# Side-chain changes in a minibinder against a Bacillota nuclease family protein

The target is a bifunctional nuclease family protein from a Bacillota bacterium, possibly a single domain of it: MIPVKVREVVLDQVQNPLLLLVDIEESMVLPIGIGFWEAQAIVLKLQGHVPPRPLTHDLFKALCSHLGASVEKVIINDIRKSTFFAEIYLTNSAQQEVVVDARPSDAVALALTVGCPIYITKNVAAYTVSIKDLLEEQKKEPSGFGEPDEGGPHLH

The starting design is a helical minibinder of 93 residues: MSEAERRVERIIEEAERLFREAEEVVRRLERNPRDPELLRRAQRLKVRVVMALNLLQKEAEAGGVEISEEKDEEFERLAKSIHERINRAKAQQ

The predicted pose of the binder on its target:
């Protein structure tokens, strides 16, 4: 297991939110495409904003607490159908380990909410890249994919 | 075919093209593992592959489009192969 932390949420080339998970040394980043609603939840947690009503993941934390369960860790464990999967590890009131399948966005938002560690597996690490290279690639304007020159004649 | 299915198919084709290009560069890199320009090219292509796969997941999900198990497994194998071979070359520099 490789420990990671949330670095930020950015927009990709088509304005979709992209969650950036970095290793502790901040040498490599795992980019994960997420939904807008999940991105808002994560950004609010990163910024330390306390909304007047609990968000969904705050509610989940409260329910776990009232039921005597604690969230121990989150693992981003594999990719299937081009989708990363996550596991939420809990200890219930009987001190039994419970594993819940989740979207990475929800698992990460919960981890930020409860303050538990986040890990990725070695299989998932295959999708990590240099953060410098990722941010450079995101700055490129999509100019119709495959156009060779910015000043060349328009062929369409 | 629906508009969402056409978008997903275009992304699959782009990912396939990027994997072919990455394979070509990585084969050259394996023959010249201390070449810093080949390493940089391979790493940039890996970013484009990873971003294409993220876009594929997003568009398929949004459009309710199923991606075949065979294609998913193929892309997973290719991504893991490219990653390991780039890391092997990087360790030799």
């Amino acid at each position: 297991m490789i420990p990671v932390k949330v670095r930020e949420v950015v927009l990709d080339q088509v304005q979709n939110p992209l969650l950036l998970l970095v290793d502790i040394e901040e040498s490599m980043v795992l980019p994960i495409g997420i939904g807008f609603w999940e991105a808002q939840a994560i950004v609010l947690k990163l910024q330390g904003h306390v909304p007047p009503r609990p968000l969904t993941h705050d509610l989940f934390k409260a329910l776990c607490s009232h039921l005597g369960a604690s969230v121990e860790k989150v693992i981003i464990n594999d990719i299937r159908k081009s989708t990363f999967f996550a596991e939420i590890y809990l200890t219930n009131s009987a001190q039994q380990e419970v594993v819940v399948d989740a979207r990475p966005s929800d698992a990460v938002a919960l981890a930020l909410t409860v303050g538990c560690p986040i890990y990725i597996t070695k299989n998932v690490a295959a999708y990590t890249v240099s953060i410098k290279d990722l941010l450079e690639e995101q700055k490129k304007e999509p100019s119709g994919f495959g156009e060779p020159d910015e000043g060349g004649p328009h062929l369409h | 075919m629906s508009e969402a299915e056409r978008r997903v198919e275009r992304i699959i084709e782009e990912a396939e093209r990027l994997f072919r290009e990455a394979e070509e560069v990585v084969r050259r890199l394996e023959r010249n593992p201390r070449d810093p320009e080949l390493l940089r090219r391979a790493q940039r292509l890996k970013v484009r592959v990873v971003m294409a796969l993220n876009l594929l997941q997003k568009e398929a999900e949004a459009g309710g489009v199923e991606i075949s198990e065979e294609k998913d497994e193929e892309f997973e194998r290719l991504a893991k192969s490219i990653h390991e071979r780039i890391n092997r070359a990087k360790a030799q520099q």

The binder meets the target with its second and third helices and the loop between them. The site includes nonpolar side chains at L18, P31, Y127, V129 and L134, backbone groups from P31 to I34, and a polar loop carrying K81 and S82. All structures and outcomes described here are model predictions, and none has been tested by experiment.

Each variant makes one change to the current lead, initially the starting design, and is compared with it.

## D72→R

Binder D72, in helix 3, rests against target K81 and hydrogen-bonds to the backbone of K81 and S82 and to the S82 side chain. With arginine here, predicted association is strongly disfavored relative to the current lead.

No reliable bound arrangement emerges. Arginine cannot accept hydrogen bonds as a carboxylate does, and it brings a long, positive side chain toward a lysine, so it probably both removes an anchor and adds repulsion. D72 stays.

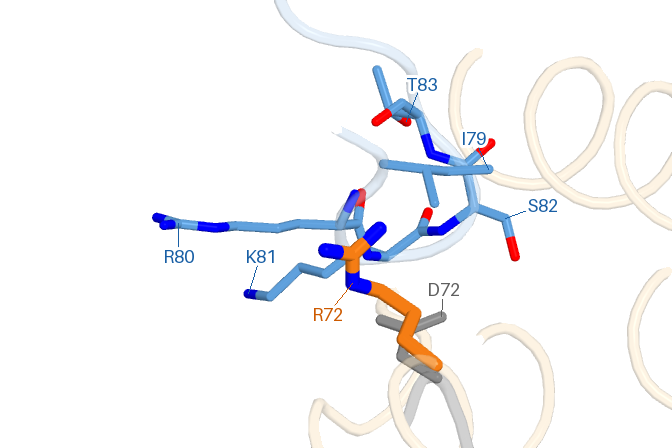
D72→R laid onto the starting design's pose near target R80, K81, S82 and T83, with the old side chain gray, the new one orange and target residues blue. Each close-up shows one of several predicted models, with close polar atoms joined by dashes; the discussion ignores those that don't recur across predictions.

## E66→V

Binder E66, in the loop before helix 3, forms a salt bridge with target K81. The computed effect of valine is inconsequential.

V66 makes no lasting contact with the target. The lost bridge apparently contributes little, perhaps because an exposed ion pair on a loop competes with water. The change is not kept.

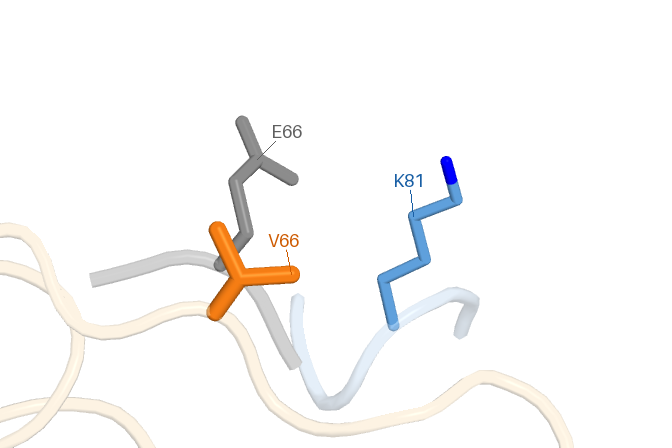
E66→V beside target K81.

## Q57→N

Binder Q57, in helix 2, lies against target S82 and T83. In the model, shortening it to asparagine makes little difference.

N57 keeps the contact with S82 and hydrogen-bonds to its backbone, but no longer reaches T83. The gain and loss may offset each other, or both may be minor. The current lead keeps glutamine.

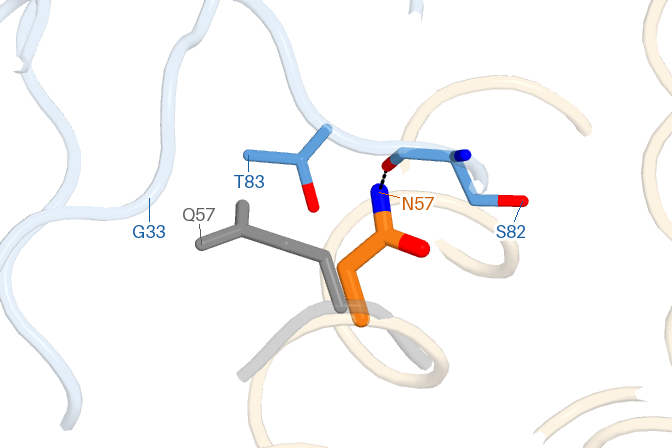
Q57→N with target G33, S82 and T83.

## E69→D

Binder E69, early in helix 3, has no persistent contact with the target. For the variant carrying aspartate, predicted association is favored over the current lead.

D69 forms a salt bridge with target K81, and binder I67 now lies against that lysine and hydrogen-bonds to it through its own backbone. Binder D72 gives up its hydrogen bonds to target S82. Since the charge is unchanged, the benefit probably comes from geometry: the shorter side chain may hold its carboxylate where K81 can meet it and the binder loop together. This variant becomes the current lead.

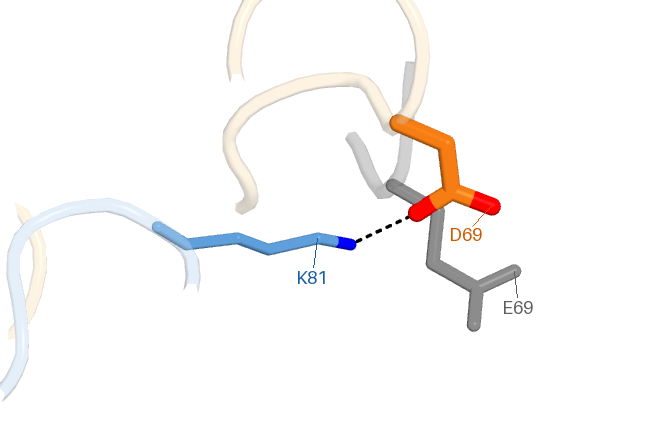
E69→D beside target K81.

## Q43→M

Binder Q43, in helix 2, only grazes target D133. Methionine is predicted to be severely detrimental.

The model finds no dependable placement for this variant. A nonpolar side chain may be a poor neighbor for an aspartate, but so faint an original contact does not explain so large a loss. Q43 is retained.

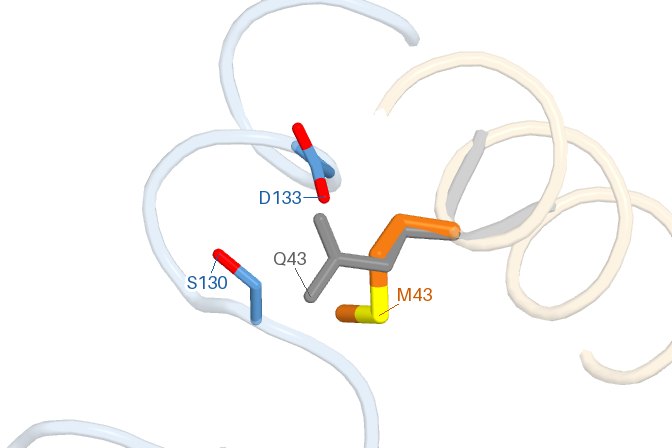
Q43→M laid onto the current lead's pose near target S130 and D133.

## I67→F

Binder I67, in the loop, touches target K81 and hydrogen-bonds to it through the main chain. Modelled with phenylalanine, the binder fares about the same.

F67 preserves both interactions, as is plausible when the hydrogen bond does not involve the side chain. The bridge from binder E66 to target K81 and a hydrogen bond from binder K80 to target N123 disappear without evident cost. Isoleucine remains.

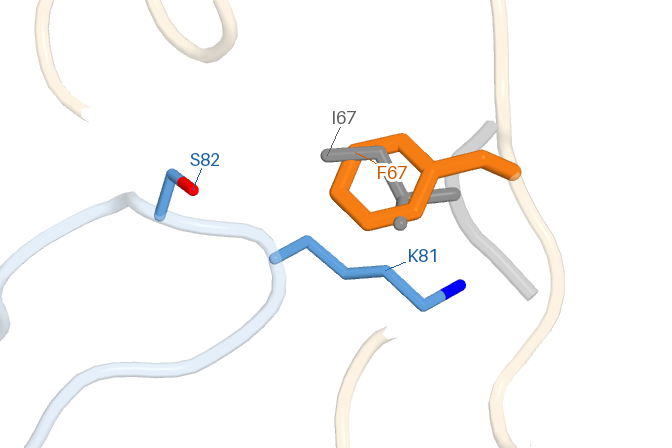
I67→F with target K81 and S82.

## K58→L

Binder K58, in helix 2, rests against target N16. With leucine, the computed association is disfavored relative to the current lead.

L58 still touches N16, and binder N54 gains a contact with target I32, so lost packing is not the explanation. More likely, a branched hydrocarbon suits the polar surroundings of N16 less well than a flexible side chain with a polar tip. The change is discarded.

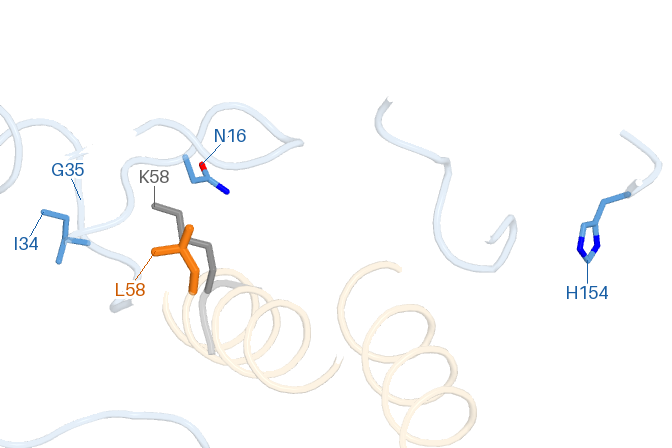
K58→L with target N16, I34, G35 and H154.

## A52→P

Binder A52 sits within helix 2 and makes no sustained target contact. The predicted effect of proline is highly detrimental.

No trustworthy complex is obtained. Proline lacks the amide hydrogen that a helix needs, and it probably distorts the segment that presents binder V50, M51, L53 and N54 to the target. Alanine stays.

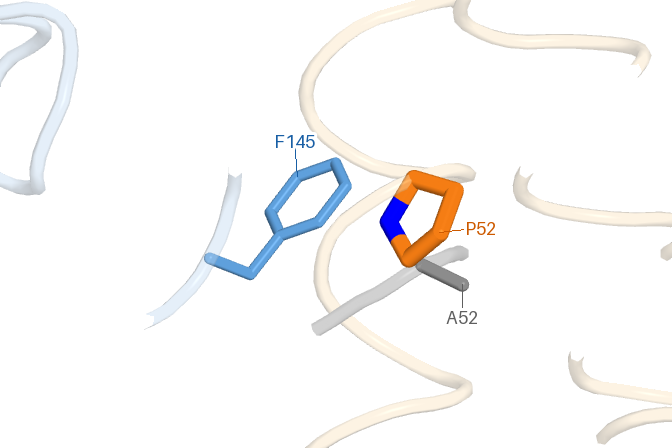
A52→P with target F145.

## V50→I

Binder V50, in helix 2, sits against target P31, Y127 and V129. Isoleucine leaves the modelled binding essentially unchanged.

I50 contacts the same residues. This nonpolar patch seems to have room for an extra methylene but to offer nothing in return. The current lead keeps valine.

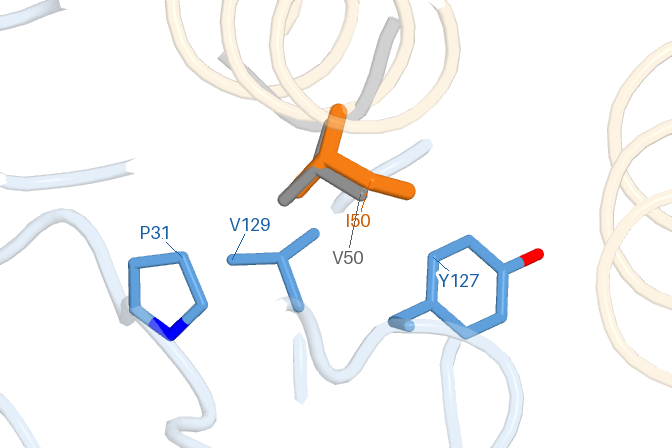
V50→I with target P31, Y127 and V129.

## L53→Q

Binder L53, in helix 2, lies against target Y127. For the glutamine variant, predicted association is weaker than for the current lead.

Q53 merely brushes target Y127 and S82, and the hydrogen bond from binder K80 to target N123 is lost. That bond also vanishes harmlessly with I67→F, so the likelier cause is the loss of hydrophobic cover on the tyrosine ring. L53 is retained.

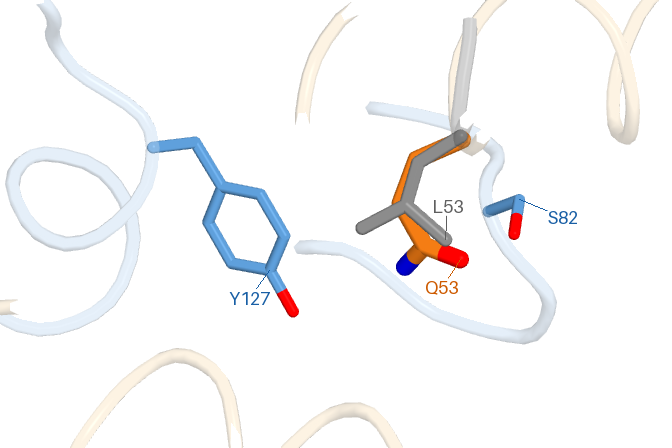
L53→Q with target S82 and Y127.

## E61→Q

Binder E61, late in helix 2, has no regular partner on the target. Replacing it with glutamine has no appreciable computed effect.

Q61 likewise stays out of contact, which suggests that this charge matters little to the interface. The change is not carried forward.

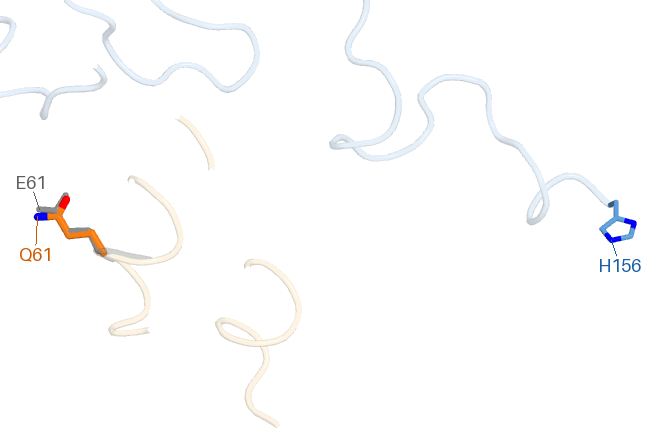
E61→Q with target H156.

## A79→M

Binder A79, in helix 3, touches target Y127. In the model, methionine yields a better binder.

M79 reaches both A126 and Y127 on the target. Binder K58 also picks up a contact with target G33, while binder K80 loses its hydrogen bond to target N123. The long, flexible side chain probably covers nonpolar surface that alanine leaves open, complementing binder L53 at the same tyrosine. This variant becomes the current lead, carrying E69→D + A79→M.

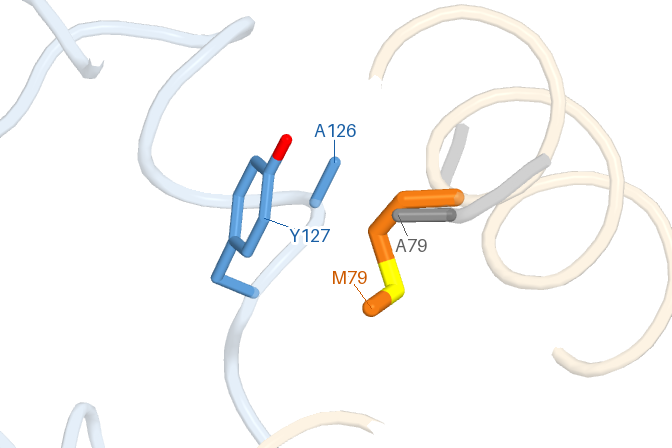
A79→M with target A126 and Y127.

## Q57→G

Binder Q57 still lies against target S82 and T83 in helix 2 of the current lead. With glycine in its place, predicted association is favored.

G57 makes only glancing contact with target K81, S82 and T83, but its neighbors gain: binder M51 meets target P31, N54 meets I32, and L56 meets S82. Contacts from binder E14 to target F145 and from binder K58 to target G33 are lost. Glycine usually destabilizes a helix, but here removing the side chain may let helix 2 settle more snugly against the target. Asparagine, neutral in an earlier background, may be too modest a reduction to do so. The glycine is carried forward into the current lead.

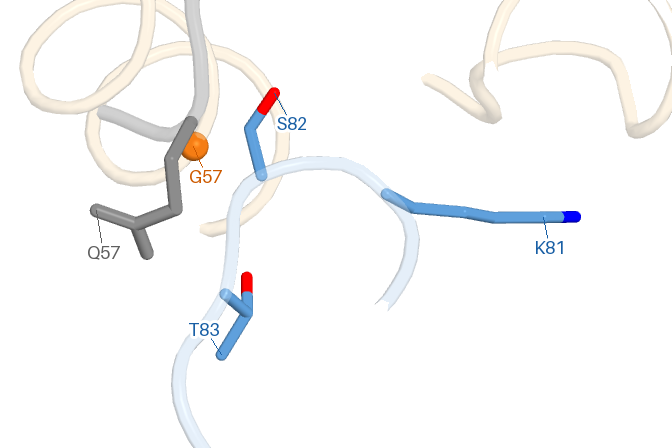
Q57→G with target K81, S82 and T83.

## K58→Q

Binder K58, next to the glycine in helix 2, remains in contact with target N16. The computed consequence of glutamine is negligible.

Q58 hydrogen-bonds to target N16 and to the backbone of I34, and touches G33, yet these contacts bring no net advantage. Together with the leucine result, this suggests that the position prefers a polar side chain but does not need a positive charge. Lysine stays.

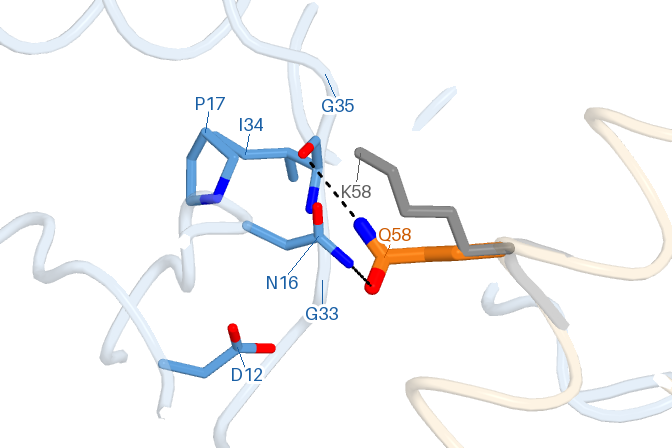
K58→Q with target D12, N16, P17, G33, I34 and G35.

## E14→I

Binder E14, in helix 1, has no stable target contact in the current lead. Modelled with isoleucine, the binder comes out level.

I14 also finds no partner. Elsewhere, binder R48 forms a salt bridge with target E137 but approaches the like-charged K140, and these effects may cancel. The change is not adopted.

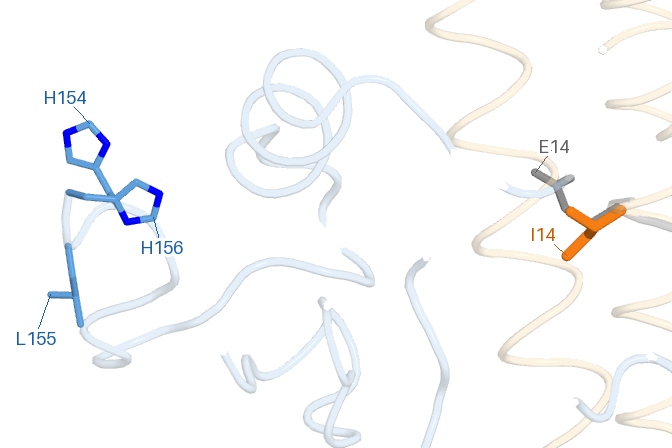
E14→I with target H154, L155 and H156.

## The final design

The best design carries Q57→G + E69→D + A79→M. It is predicted to bind far better than the starting design, and its interface is modelled with confidence.

Its sequence is: MSEAERRVERIIEEAERLFREAEEVVRRLERNPRDPELLRRAQRLKVRVVMALNLLGKEAEAGGVEISDEKDEEFERLMKSIHERINRAKAQQ

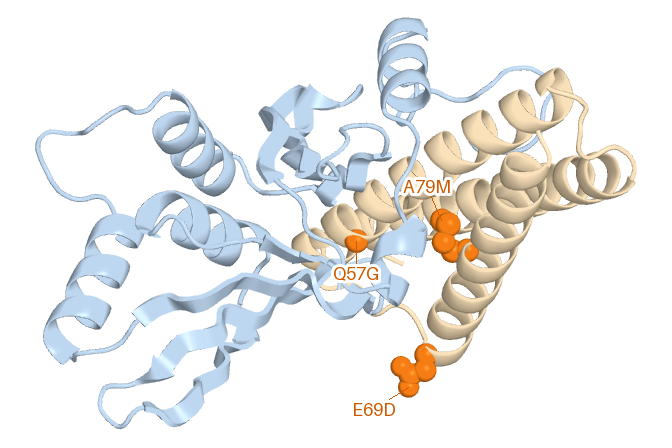
The final complex, with the target pale blue, the binder pale orange and the side chains that differ from the start as orange spheres.

## What the target wants from a binder

The predictions favor an intact helix 2 with a nonpolar face. Binder V47, V50 and M51 cover the target surface formed by L18, P31, V129 and L134, with valine or isoleucine serving equally at position 50. Target Y127 is best met by hydrophobic side chains, leucine at binder position 53 and methionine at 79. Binder K46 hydrogen-bonds to the target backbone at A126 and T128, and N54 does so at P31 and G33, although the roles of K46, V47, M51 and N54 are inferred from contacts alone.

Around target K81, the predictions favor short acidic side chains at binder positions 69 and 72, supported by the backbone of residue 67, whereas the bridge from E66 appears dispensable. Glycine is preferred at position 57, opposite target S82 and T83, and a polar residue such as lysine or glutamine at 58, beside target N16.

The changes to avoid in the binder are arginine at 72, proline within helix 2, glutamine at 53, leucine at 58 and, for reasons the contacts leave unclear, methionine at 43. The changes tried at the peripheral positions 14 and 61 offer no predicted gain.